Designing a nanobody against a bacterial aldolase

Our target is 2-dehydro-3-deoxyphosphogluconate aldolase from Mammaliicoccus sciuri, or possibly one domain of it. The site we are looking at combines several strands, the loops around them and a short helical stretch, and it has a mixture of charged, polar and hydrophobic side chains.

Here is the target sequence: MSCQFELEHIGINTDNQSEALELANTLSEIFNLHPRHGQKSEFAGKYFECMKSPYLGRNGHIAMRTSNLEEAVKELKEKGIKFNTDTAAYDDHERLKNIYIDQEFGGFAIHILQSNI

And here is our starting binder, a nanobody of 123 residues: EVQLVESGGGVVQPGRSLRLSCAASGFRFSRSLMHWVRQAPGKGLEWIGNIFISGKKDYNPSLKSLVTISRDDSTNTLYLQMNSLRAEDTAIYYCARINPHGPEDDPDLGPSWGKGTLVTVSS

Predicted starting complex, target first:
């Protein structure tokens, strides 16, 4: 069976700390989520990441997760998908944990995370 | 255990240059996006720049003409060269491993910070 993917979170672009905080607080209030401070972002629950400044993706980013990221990357490369190696993150055992696809989708960057499950 | 140890700080006269070092251990330095960040007294954190595994560099536009970031993967060392130092460059300087947008509570993907090195620009 081919690799399975699940939506992990959505990154929403804002221009600064104040806008990111306001958006995260608003989403948290609307949906009864827990707000959380991060280094690059303000969060509303587990699903909304409100960016303090834009990164990859002119409209934001979408994070997918999968149980075997290295195998998923191999399968996607066989389908012609290219990855941005400068975005790769590895654990202490040299296993790939996170990487961005090297293109935009409807103005969104997409990255894929190694699930811990 | 991830460790980042900055060095090279101290008191320096205005107009001089200073090179900071960051010794990294406990992770694969050659496969990590590395950053320099500073905090002036009573102020928030100010991002200086980063350097990718490819060697590509991004800088804070307001500091771009004053700083150069480099890395030596053979010695697991990150460098910050600062030129034409001014009193407003007085700050604690931190190196950090900050991965592109991943879960921040994951110990392999969350940020790791050094304890910082103080640079004081004073006559």
């Amino acid at each position: 069976m081919s690799c399975q993917f699940e939506l992990e979170h959505i990154g929403i672009n804002t221009d600064n700390q104040s806008e990111a905080l306001e958006l995260a607080n608003t989403l948290s209030e609307i949906f009864n989520l827990h707000p959380r401070h991060g280094q690059k972002s303000e969060f509303a629950g587990k699903y909304f990441e409100c960016m303090k400044s834009p990164y990859l993706g002119r409209n934001g980013h979408i994070a997918m997760r999968t149980s075997n990221l290295e195998e998923a990357v191999k399968e996607l490369k066989e389908k012609g998908i290219k990855f941005n190696t400068d975005t790769a993150a590895y654990d202490d055992h040299e296993r790939l944990k996170n990487i961005y696809i090297d293109q935009e989708f409807g103005g969104f960057a997409i990255h894929i995370l190694q699930s811990n499950i | 255990e991830v460790q980042l140890v900055e060095s090279g700080g101290g008191v320096v006269q205005p107009g001089r240059s200073l090179r900071l070092s960051c010794a990294a251990s406990g992770f694969r330095f050659s496969r990590s996006l590395m950053h320099w960040v500073r905090q002036a007294p009573g102020k928030g954190l100010e991002w200086i720049g980063n350097i990718f595994i490819s060697g590509k560099k991004d800088y804070n536009p307001s500091l771009k003409s004053l700083v150069t970031i480099s890395r030596d993967d053979s010695t697991n060392t990150l460098y910050l060269q600062m030129n034409s130092l001014r009193a407003e460059d007085t700050a604690i300087y931190y190196c950090a491993r900050i991965n592109p947008h991943g879960p921040e509570d994951d110990p392999d993907l969350g940020p790791s910070w050094g304890k910082g090195t103080l640079v004081t620009v004073s006559s």

Residues are numbered sequentially along each chain, without an antibody scheme, and CDR1, CDR2 and CDR3 are the nanobody's binding loops. Every structure and binding effect here is a model prediction, and none is an experimental finding. Each mutant is made from the running best and compared with it. At first that means the starting design, which cannot be placed on the target with confidence.

Mutant 1. The model suggests that Ile53→Asp, in CDR2, loosens binding to the target. Neither design has a reliable position, so we have no contacts to explain this. The replacement trades a hydrocarbon side chain for a negative charge, which could be unwelcome if it lies near the target's Asp86, but that is a guess.

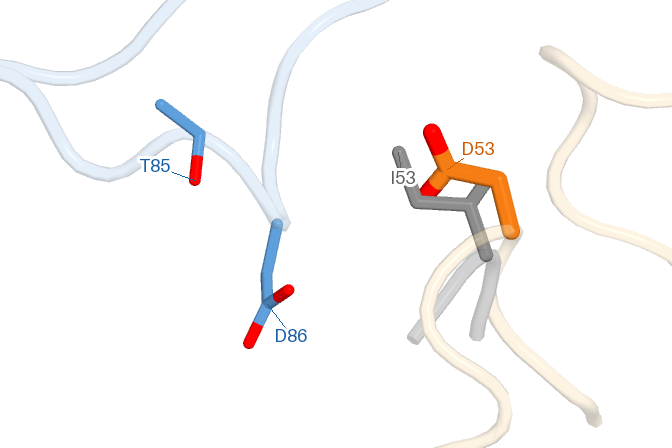
Ile53→Asp near target Thr85 and Asp86, with the old side chain in gray, the new one in orange and target residues in blue. Here and below, any dashes link polar atoms that lie close in one sampled model; only those that persist from model to model count as bonds in the text.

Mutant 2. Glu104→Leu, in CDR3, is predicted to give a worse binder. Again, both complexes are too uncertain to show why. Leucine has neither the charge nor the hydrogen-bond acceptors of glutamate, so this position may need a polar tip.

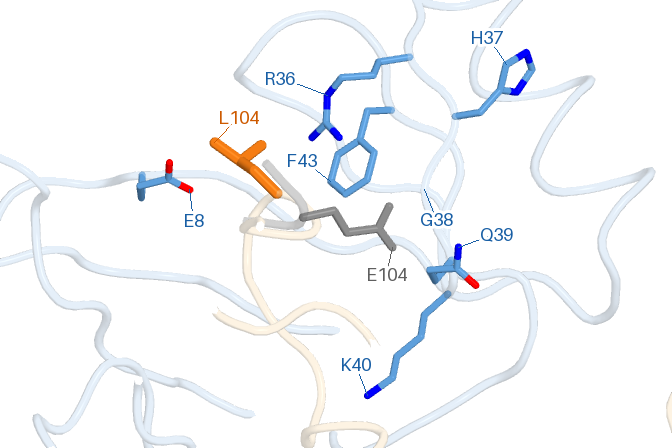
Glu104→Leu with target Arg36, Gly38, Gln39, Lys40 and Phe43.

Mutant 3. Against the target, Arg28→Lys + Arg31→Ser + Leu109→Ile is expected to perform worse than the running best. Both CDR1 arginines become smaller, one losing its charge, and the branch in the CDR3 side chain moves closer to the backbone. With no dependable contacts and three replacements at once, we cannot assign blame. We stay with the starting design.

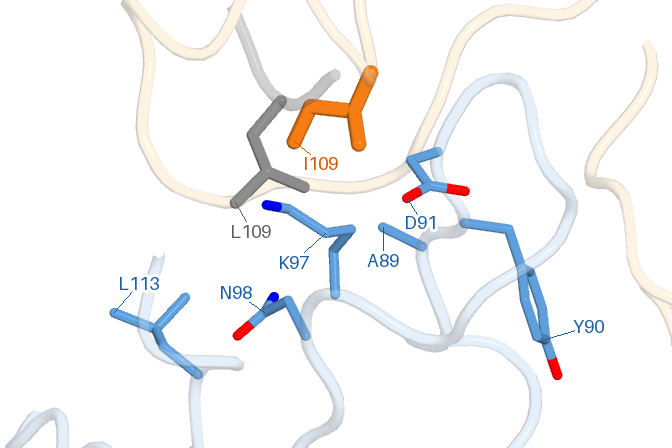
Leu109→Ile with target Ala89, Tyr90, Asp91 and Lys97.

Mutant 4. In silico, the affinity of the Gly102→Ala mutant improves over the running best. We now have a complex we can read: Ala102, in CDR3, rests against the target's Asn98, and its backbone hydrogen-bonds to the target's Lys40. The added methyl group may fill a small space, and replacing glycine probably steadies the loop too. We carry Ala102 forward.

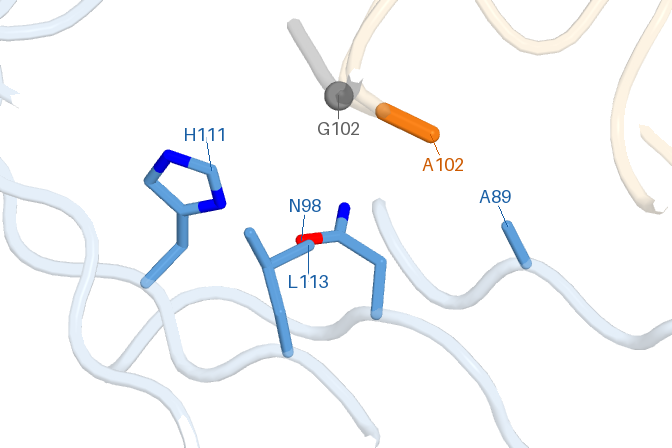
Gly102→Ala with target Ala89, Asn98, His111 and Leu113.

Mutant 5. The model suggests that Leu109→His greatly loosens binding. In the running best, this leucine lies against the target's Ala89 and Lys97, and with histidine the nanobody no longer has a clear placement. A methyl group and the hydrocarbon stem of a lysine plausibly suit leucine better than a polar ring.

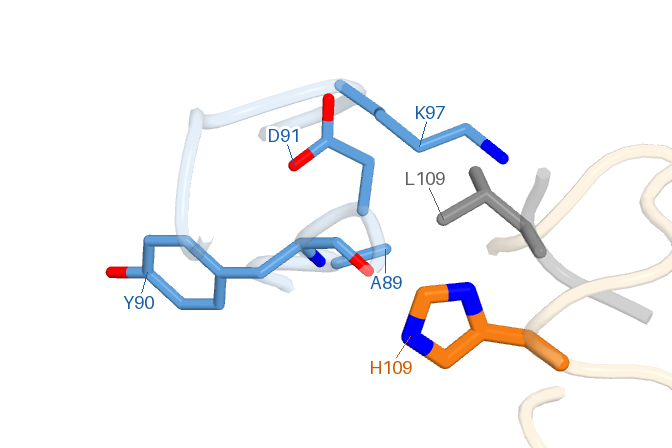
Leu109→His with target Ala89, Tyr90, Asp91 and Lys97.

Mutant 6. Arg97→Tyr, at the base of CDR3, is predicted to make a much worse binder. The arginine forms a salt bridge with the target's Asp92. Tyrosine has no positive charge to offer that aspartate, and the mutant's position becomes uncertain, so the charge pair probably helps anchor the binder.

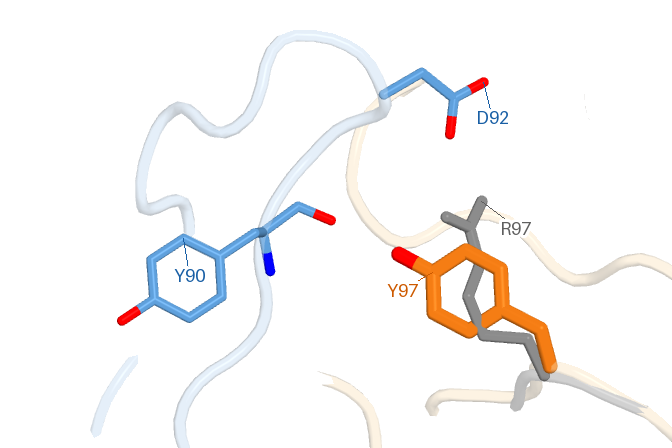
Arg97→Tyr, laid onto the earlier design's pose, with target Tyr90 and Asp92.

Mutant 7. Against the target, Phe52→Gln + Ala102→Leu + Leu109→Phe is expected to perform worse than the running best. In CDR2, Gln52 touches the target's Asp86, as phenylalanine does. Leu102 keeps alanine's contacts and also reaches the target's Ala89 and Lys97, while Phe109 leaves those residues for the target's Lys40. Elsewhere, binder Arg31 gains a salt bridge to target Glu94, but binder Arg97, Asn99 and His101 lose their respective contacts with target Asp92, Ala89 and Leu56. The extra bulk may be displacing CDR3, though no single replacement can be held responsible.

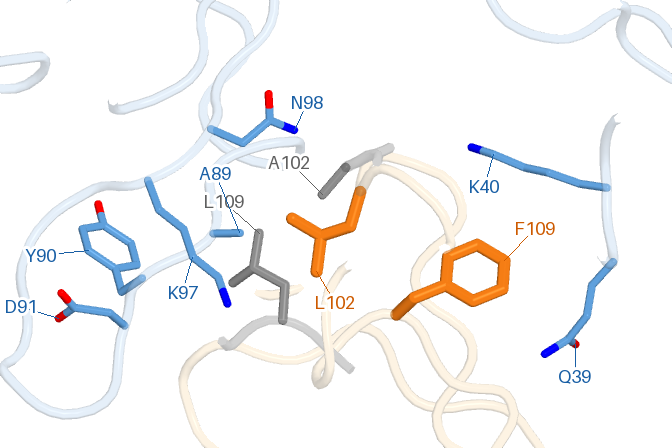
Ala102→Leu + Leu109→Phe with target Lys40, Ala89, Lys97 and Asn98.

Mutant 8. With Leu109→Val, computed affinity declines relative to the running best, and the complex is no longer well defined. Valine is hydrophobic but a carbon shorter, so it may fail to reach the target's Ala89 and Lys97 as leucine does. Being nonpolar does not seem to be enough here.

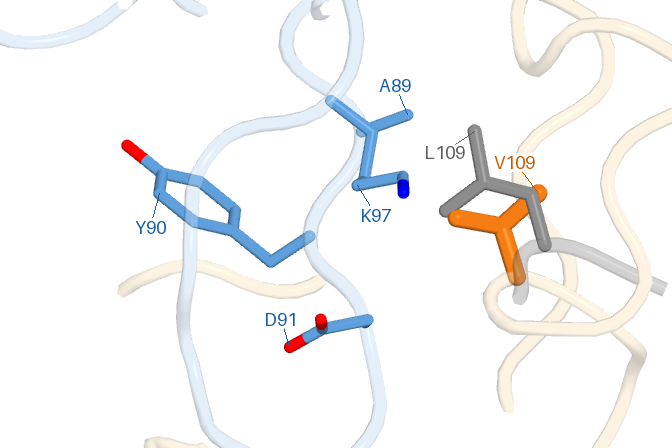
Leu109→Val with target Ala89, Tyr90, Asp91 and Lys97.

Mutant 9. The model suggests that His101→Ile, in CDR3, weakens binding sharply. The histidine nestles among the target's Tyr55, Leu56, Thr87 and Tyr100. Its side chain hydrogen-bonds to that Tyr55, and it makes backbone hydrogen bonds with target Tyr55 and Asn98. With isoleucine we get no trustworthy placement, perhaps because a branched side chain fits poorly where a flat ring sits.

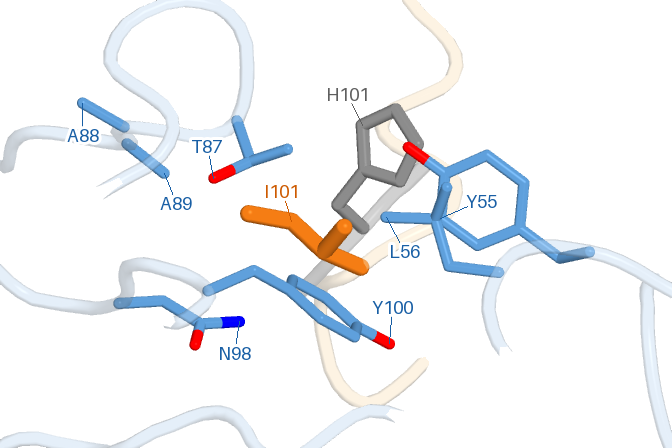
His101→Ile with target Tyr55, Leu56, Thr87, Asn98 and Tyr100.

Mutant 10. Asp106→Gln is predicted to give a worse binder. This CDR3 aspartate forms a salt bridge with the target's Lys97, and with glutamine the binding mode becomes unclear. Glutamine is both neutral and longer, so either the charge or the fit could account for the loss.

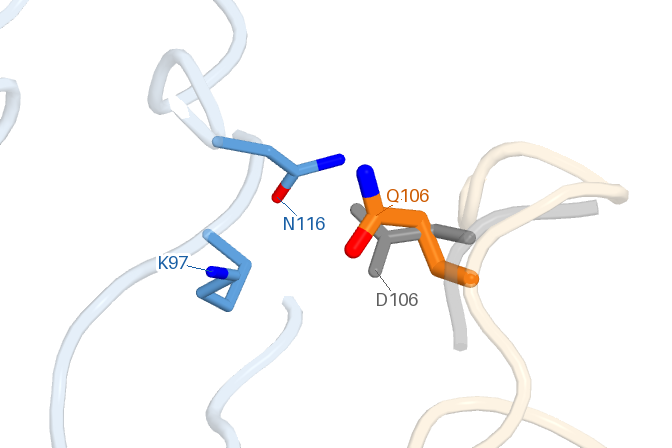
Asp106→Gln with target Lys97 and Asn116.

Mutant 11. Against the target, Asp106→Asn is expected to perform far worse than the running best. This mutant also lacks a settled position. Since asparagine is nearly the same size and shape as aspartate, the comparison is cleaner: both amides point to the negative charge facing the target's Lys97 as the likely requirement.

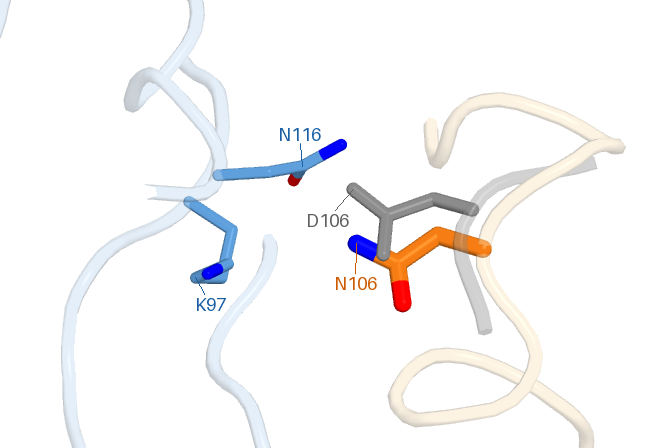
Asp106→Asn with target Lys97 and Asn116.

Mutant 12. In silico, His101→Tyr improves affinity over the running best. Tyrosine stays against the target's Leu56, Thr87 and Tyr100 and keeps the backbone bond to its Asn98, although the contacts with target Tyr55 drop away. Nearby, binder Pro103 now meets target Asn98, and binder Asn99 exchanges its contact with target Ala89 for a hydrogen bond to the backbone of Ala88. The larger ring may fill this space better and help seat the loop. We carry Tyr101 forward with Ala102.

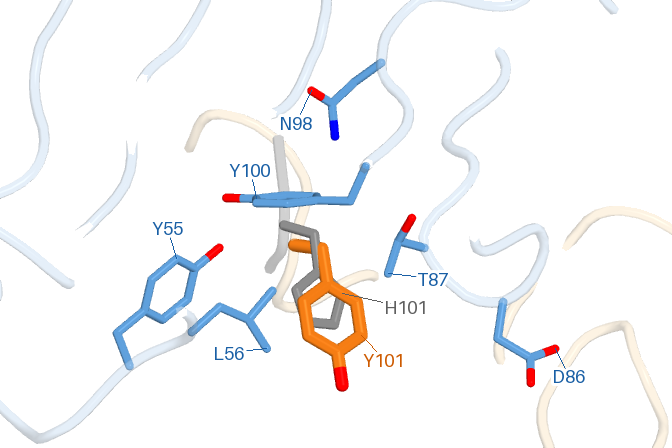
His101→Tyr with target Tyr55, Leu56, Thr87, Asn98 and Tyr100.

Mutant 13. The modeled complex suggests that Asn99→Gln, in CDR3, loosens binding. The longer amide moves its hydrogen bond along the target's backbone from Ala88 to Tyr90 and leans on Ala89, while binder Asp108 loses touch with target Asp91. These exchanges do not clearly explain the decline.

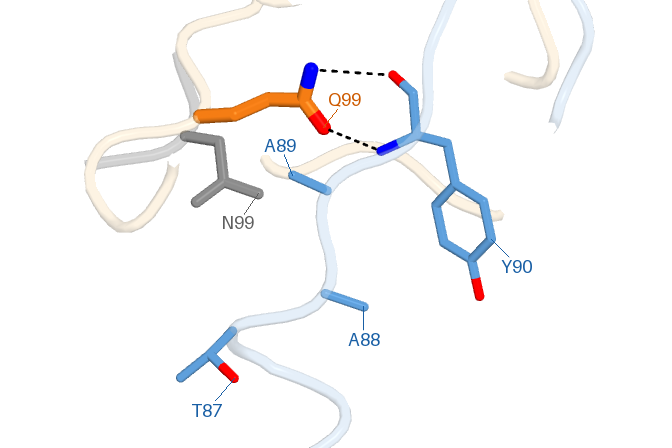
Asn99→Gln with target Thr87, Ala88, Ala89 and Tyr90.

Mutant 14. Ile53→Arg is predicted to be a roughly neutral change. Isoleucine only grazes the target's Thr85, Asp86, Ala88 and Tyr90. Arginine settles against Thr85, and binder Arg31 picks up a salt bridge with target Glu94. The cost of ordering long, flexible side chains may cancel these gains, and the running best keeps Ile53.

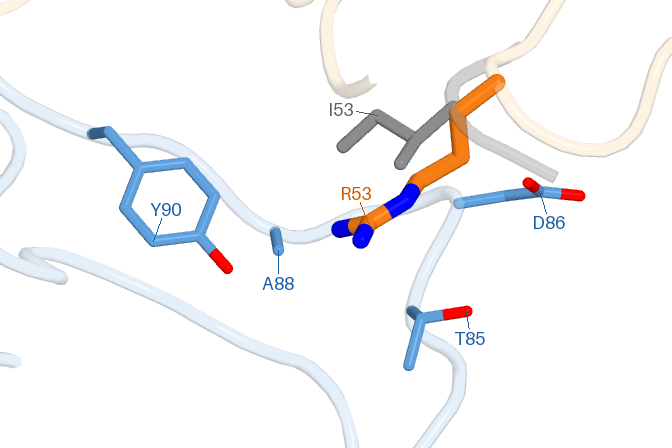
Ile53→Arg with target Thr85, Asp86, Ala88 and Tyr90.

Mutant 15. Against the target, Phe52→Lys + Glu104→Asp + Pro107→Glu is expected to perform on par with the running best. Lys52 takes over phenylalanine's contact with target Asp86. Like glutamate, Asp104 lies against the target's Gly38, Gln39, Lys40 and Phe43 and hydrogen-bonds to the backbone from Gln39 to Ser41. Neither residue at CDR3 position 107 has a lasting target contact. Binder Pro100 loses its backbone bond to target Tyr55, and binder Asp108 moves away from the like-charged target Asp91. A tie can hide opposing effects, and this combination is not carried forward.

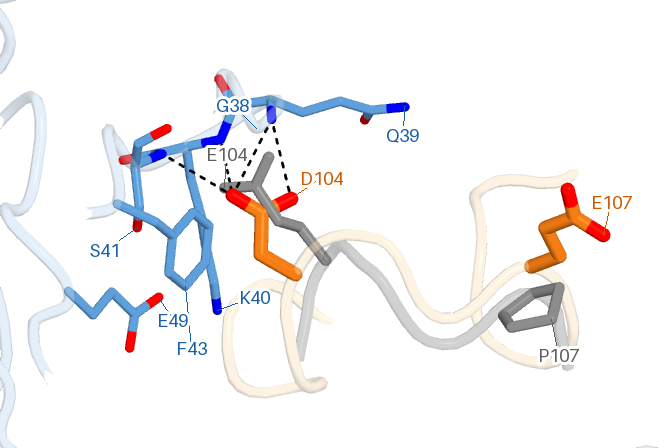
Glu104→Asp + Pro107→Glu with target Gln39, Lys40, Ser41, Phe43 and Glu49.

Mutant 16. With Phe52→Lys alone, computed affinity improves over the running best. Both side chains touch the target's Asp86, and the only other difference is that binder Asp108 stops pressing on target Asp91. A positive charge plausibly suits an acidic neighbor, although no salt bridge appears. The result also suggests that the other replacements in mutant 15 offset a benefit. Lys52 joins the running best.

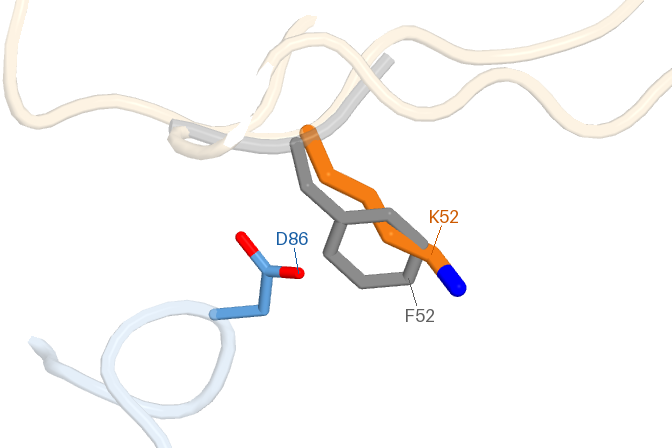
Phe52→Lys with target Asp86.

Mutant 17. The modeled complex suggests that Tyr101→His greatly loosens binding. Histidine keeps the contacts with target Leu56, Thr87, Asn98 and Tyr100 and even restores a hydrogen bond to target Tyr55, while binder Asn99 touches target Ala89 again. The contacts do not explain so large a drop. Still, the direction agrees with mutant 12, and we keep tyrosine.

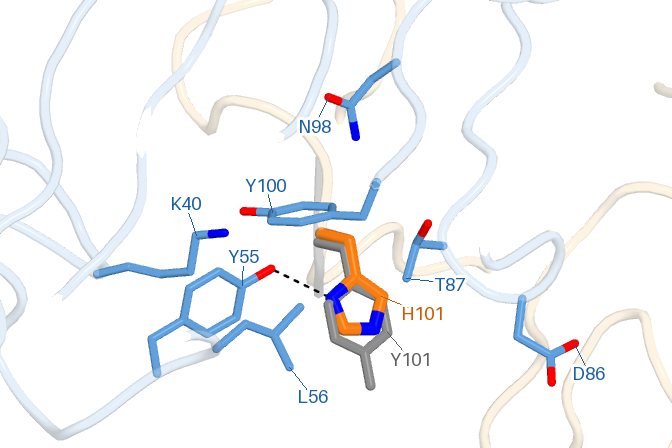
Tyr101→His with target Tyr55, Leu56, Thr87, Asn98 and Tyr100.

Mutant 18. Glu104→Asp is predicted to leave binding about the same. The shorter acid still lies against the target's Gly38, Gln39, Lys40 and Phe43 and bonds to the backbone of Gln39 and Lys40. It loses the bond to target Ser41 but also escapes the like charge of target Glu49, which may be an even trade. Set beside the leucine of mutant 2, this suggests that the carboxylate matters more than the length. Glu104 stays.

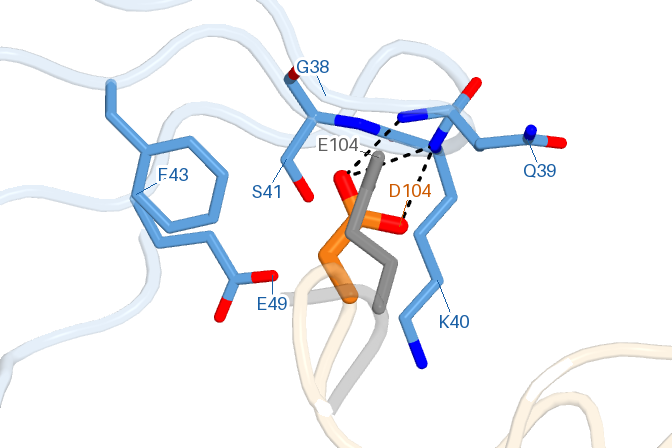
Glu104→Asp with target Gly38, Gln39, Lys40, Ser41, Phe43 and Glu49.

Mutant 19. Against the target, Arg31→Val + Ile53→Tyr + Pro100→Tyr is expected to perform better than the running best. Val31 keeps arginine's contact with target Tyr90 but gives up its hydrogen bond to the backbone of target Glu94. Where Ile53 makes a backbone bond to target Asp86, Tyr53 lies against Thr85 and Asp86 and hydrogen-bonds to the threonine. The binder's Tyr100 keeps proline's backbone bond to target Lys40, adds another to target Tyr55 and rests against both. Binder Ala102 regains its contact with target Asn98, binder Asn99 trades its bond to target Ala88 for contact with Ala89, and binder Arg28 loses a salt bridge to target Glu94. The added packing may outweigh the lost polar contacts, but the credit belongs to the set, and we keep all three.

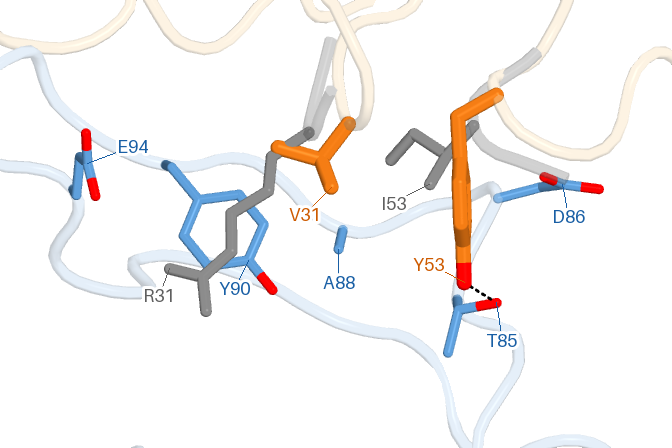
Ile53→Tyr + Arg31→Val with target Thr85, Asp86, Ala88, Tyr90 and Glu94.

That makes mutant 19 the best design of the series. It differs from the start by Arg31→Val + Phe52→Lys + Ile53→Tyr + Pro100→Tyr + His101→Tyr + Gly102→Ala, and it is predicted to bind far better, with a confidently modeled interface.

Here is its sequence: EVQLVESGGGVVQPGRSLRLSCAASGFRFSVSLMHWVRQAPGKGLEWIGNIKYSGKKDYNPSLKSLVTISRDDSTNTLYLQMNSLRAEDTAIYYCARINYYAPEDDPDLGPSWGKGTLVTVSS

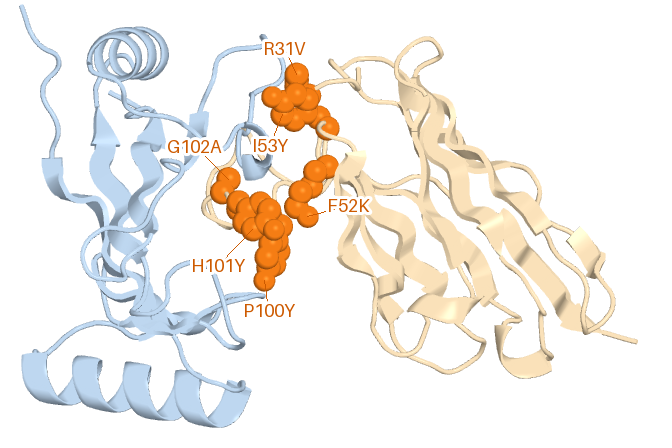
The whole final complex, with the target in pale blue, the binder in pale orange and the side chains that differ from the start as orange spheres.

So what does this target want from a binder? The predictions favor an interface carried mainly by CDR3. They prefer tyrosine at 101, against the target's Leu56, Thr87 and Tyr100, alanine over glycine at 102, and leucine at 109, against the target's Ala89 and Lys97. At 104 they accept either acidic side chain, bonded to the target's backbone around Gln39 and Lys40. They also favor matched charges, with binder Arg97 facing target Asp92 and binder Asp106 facing target Lys97. In the final model, binder Asp105 and Asp108 pair with target Arg36 and Lys97 respectively, and binder Pro103 rests on target His111 and Leu113, though no mutant tests those positions.

Around that core, the predictions favor lysine at 52, beside the target's Asp86, and they favor Val31, Tyr53 and Tyr100 as a group on the binder. They argue against removing the charges at binder positions 97, 104 and 106, placing aspartate at 53, lengthening Asn99, using histidine or isoleucine at 101, and making Leu109 shorter or more polar.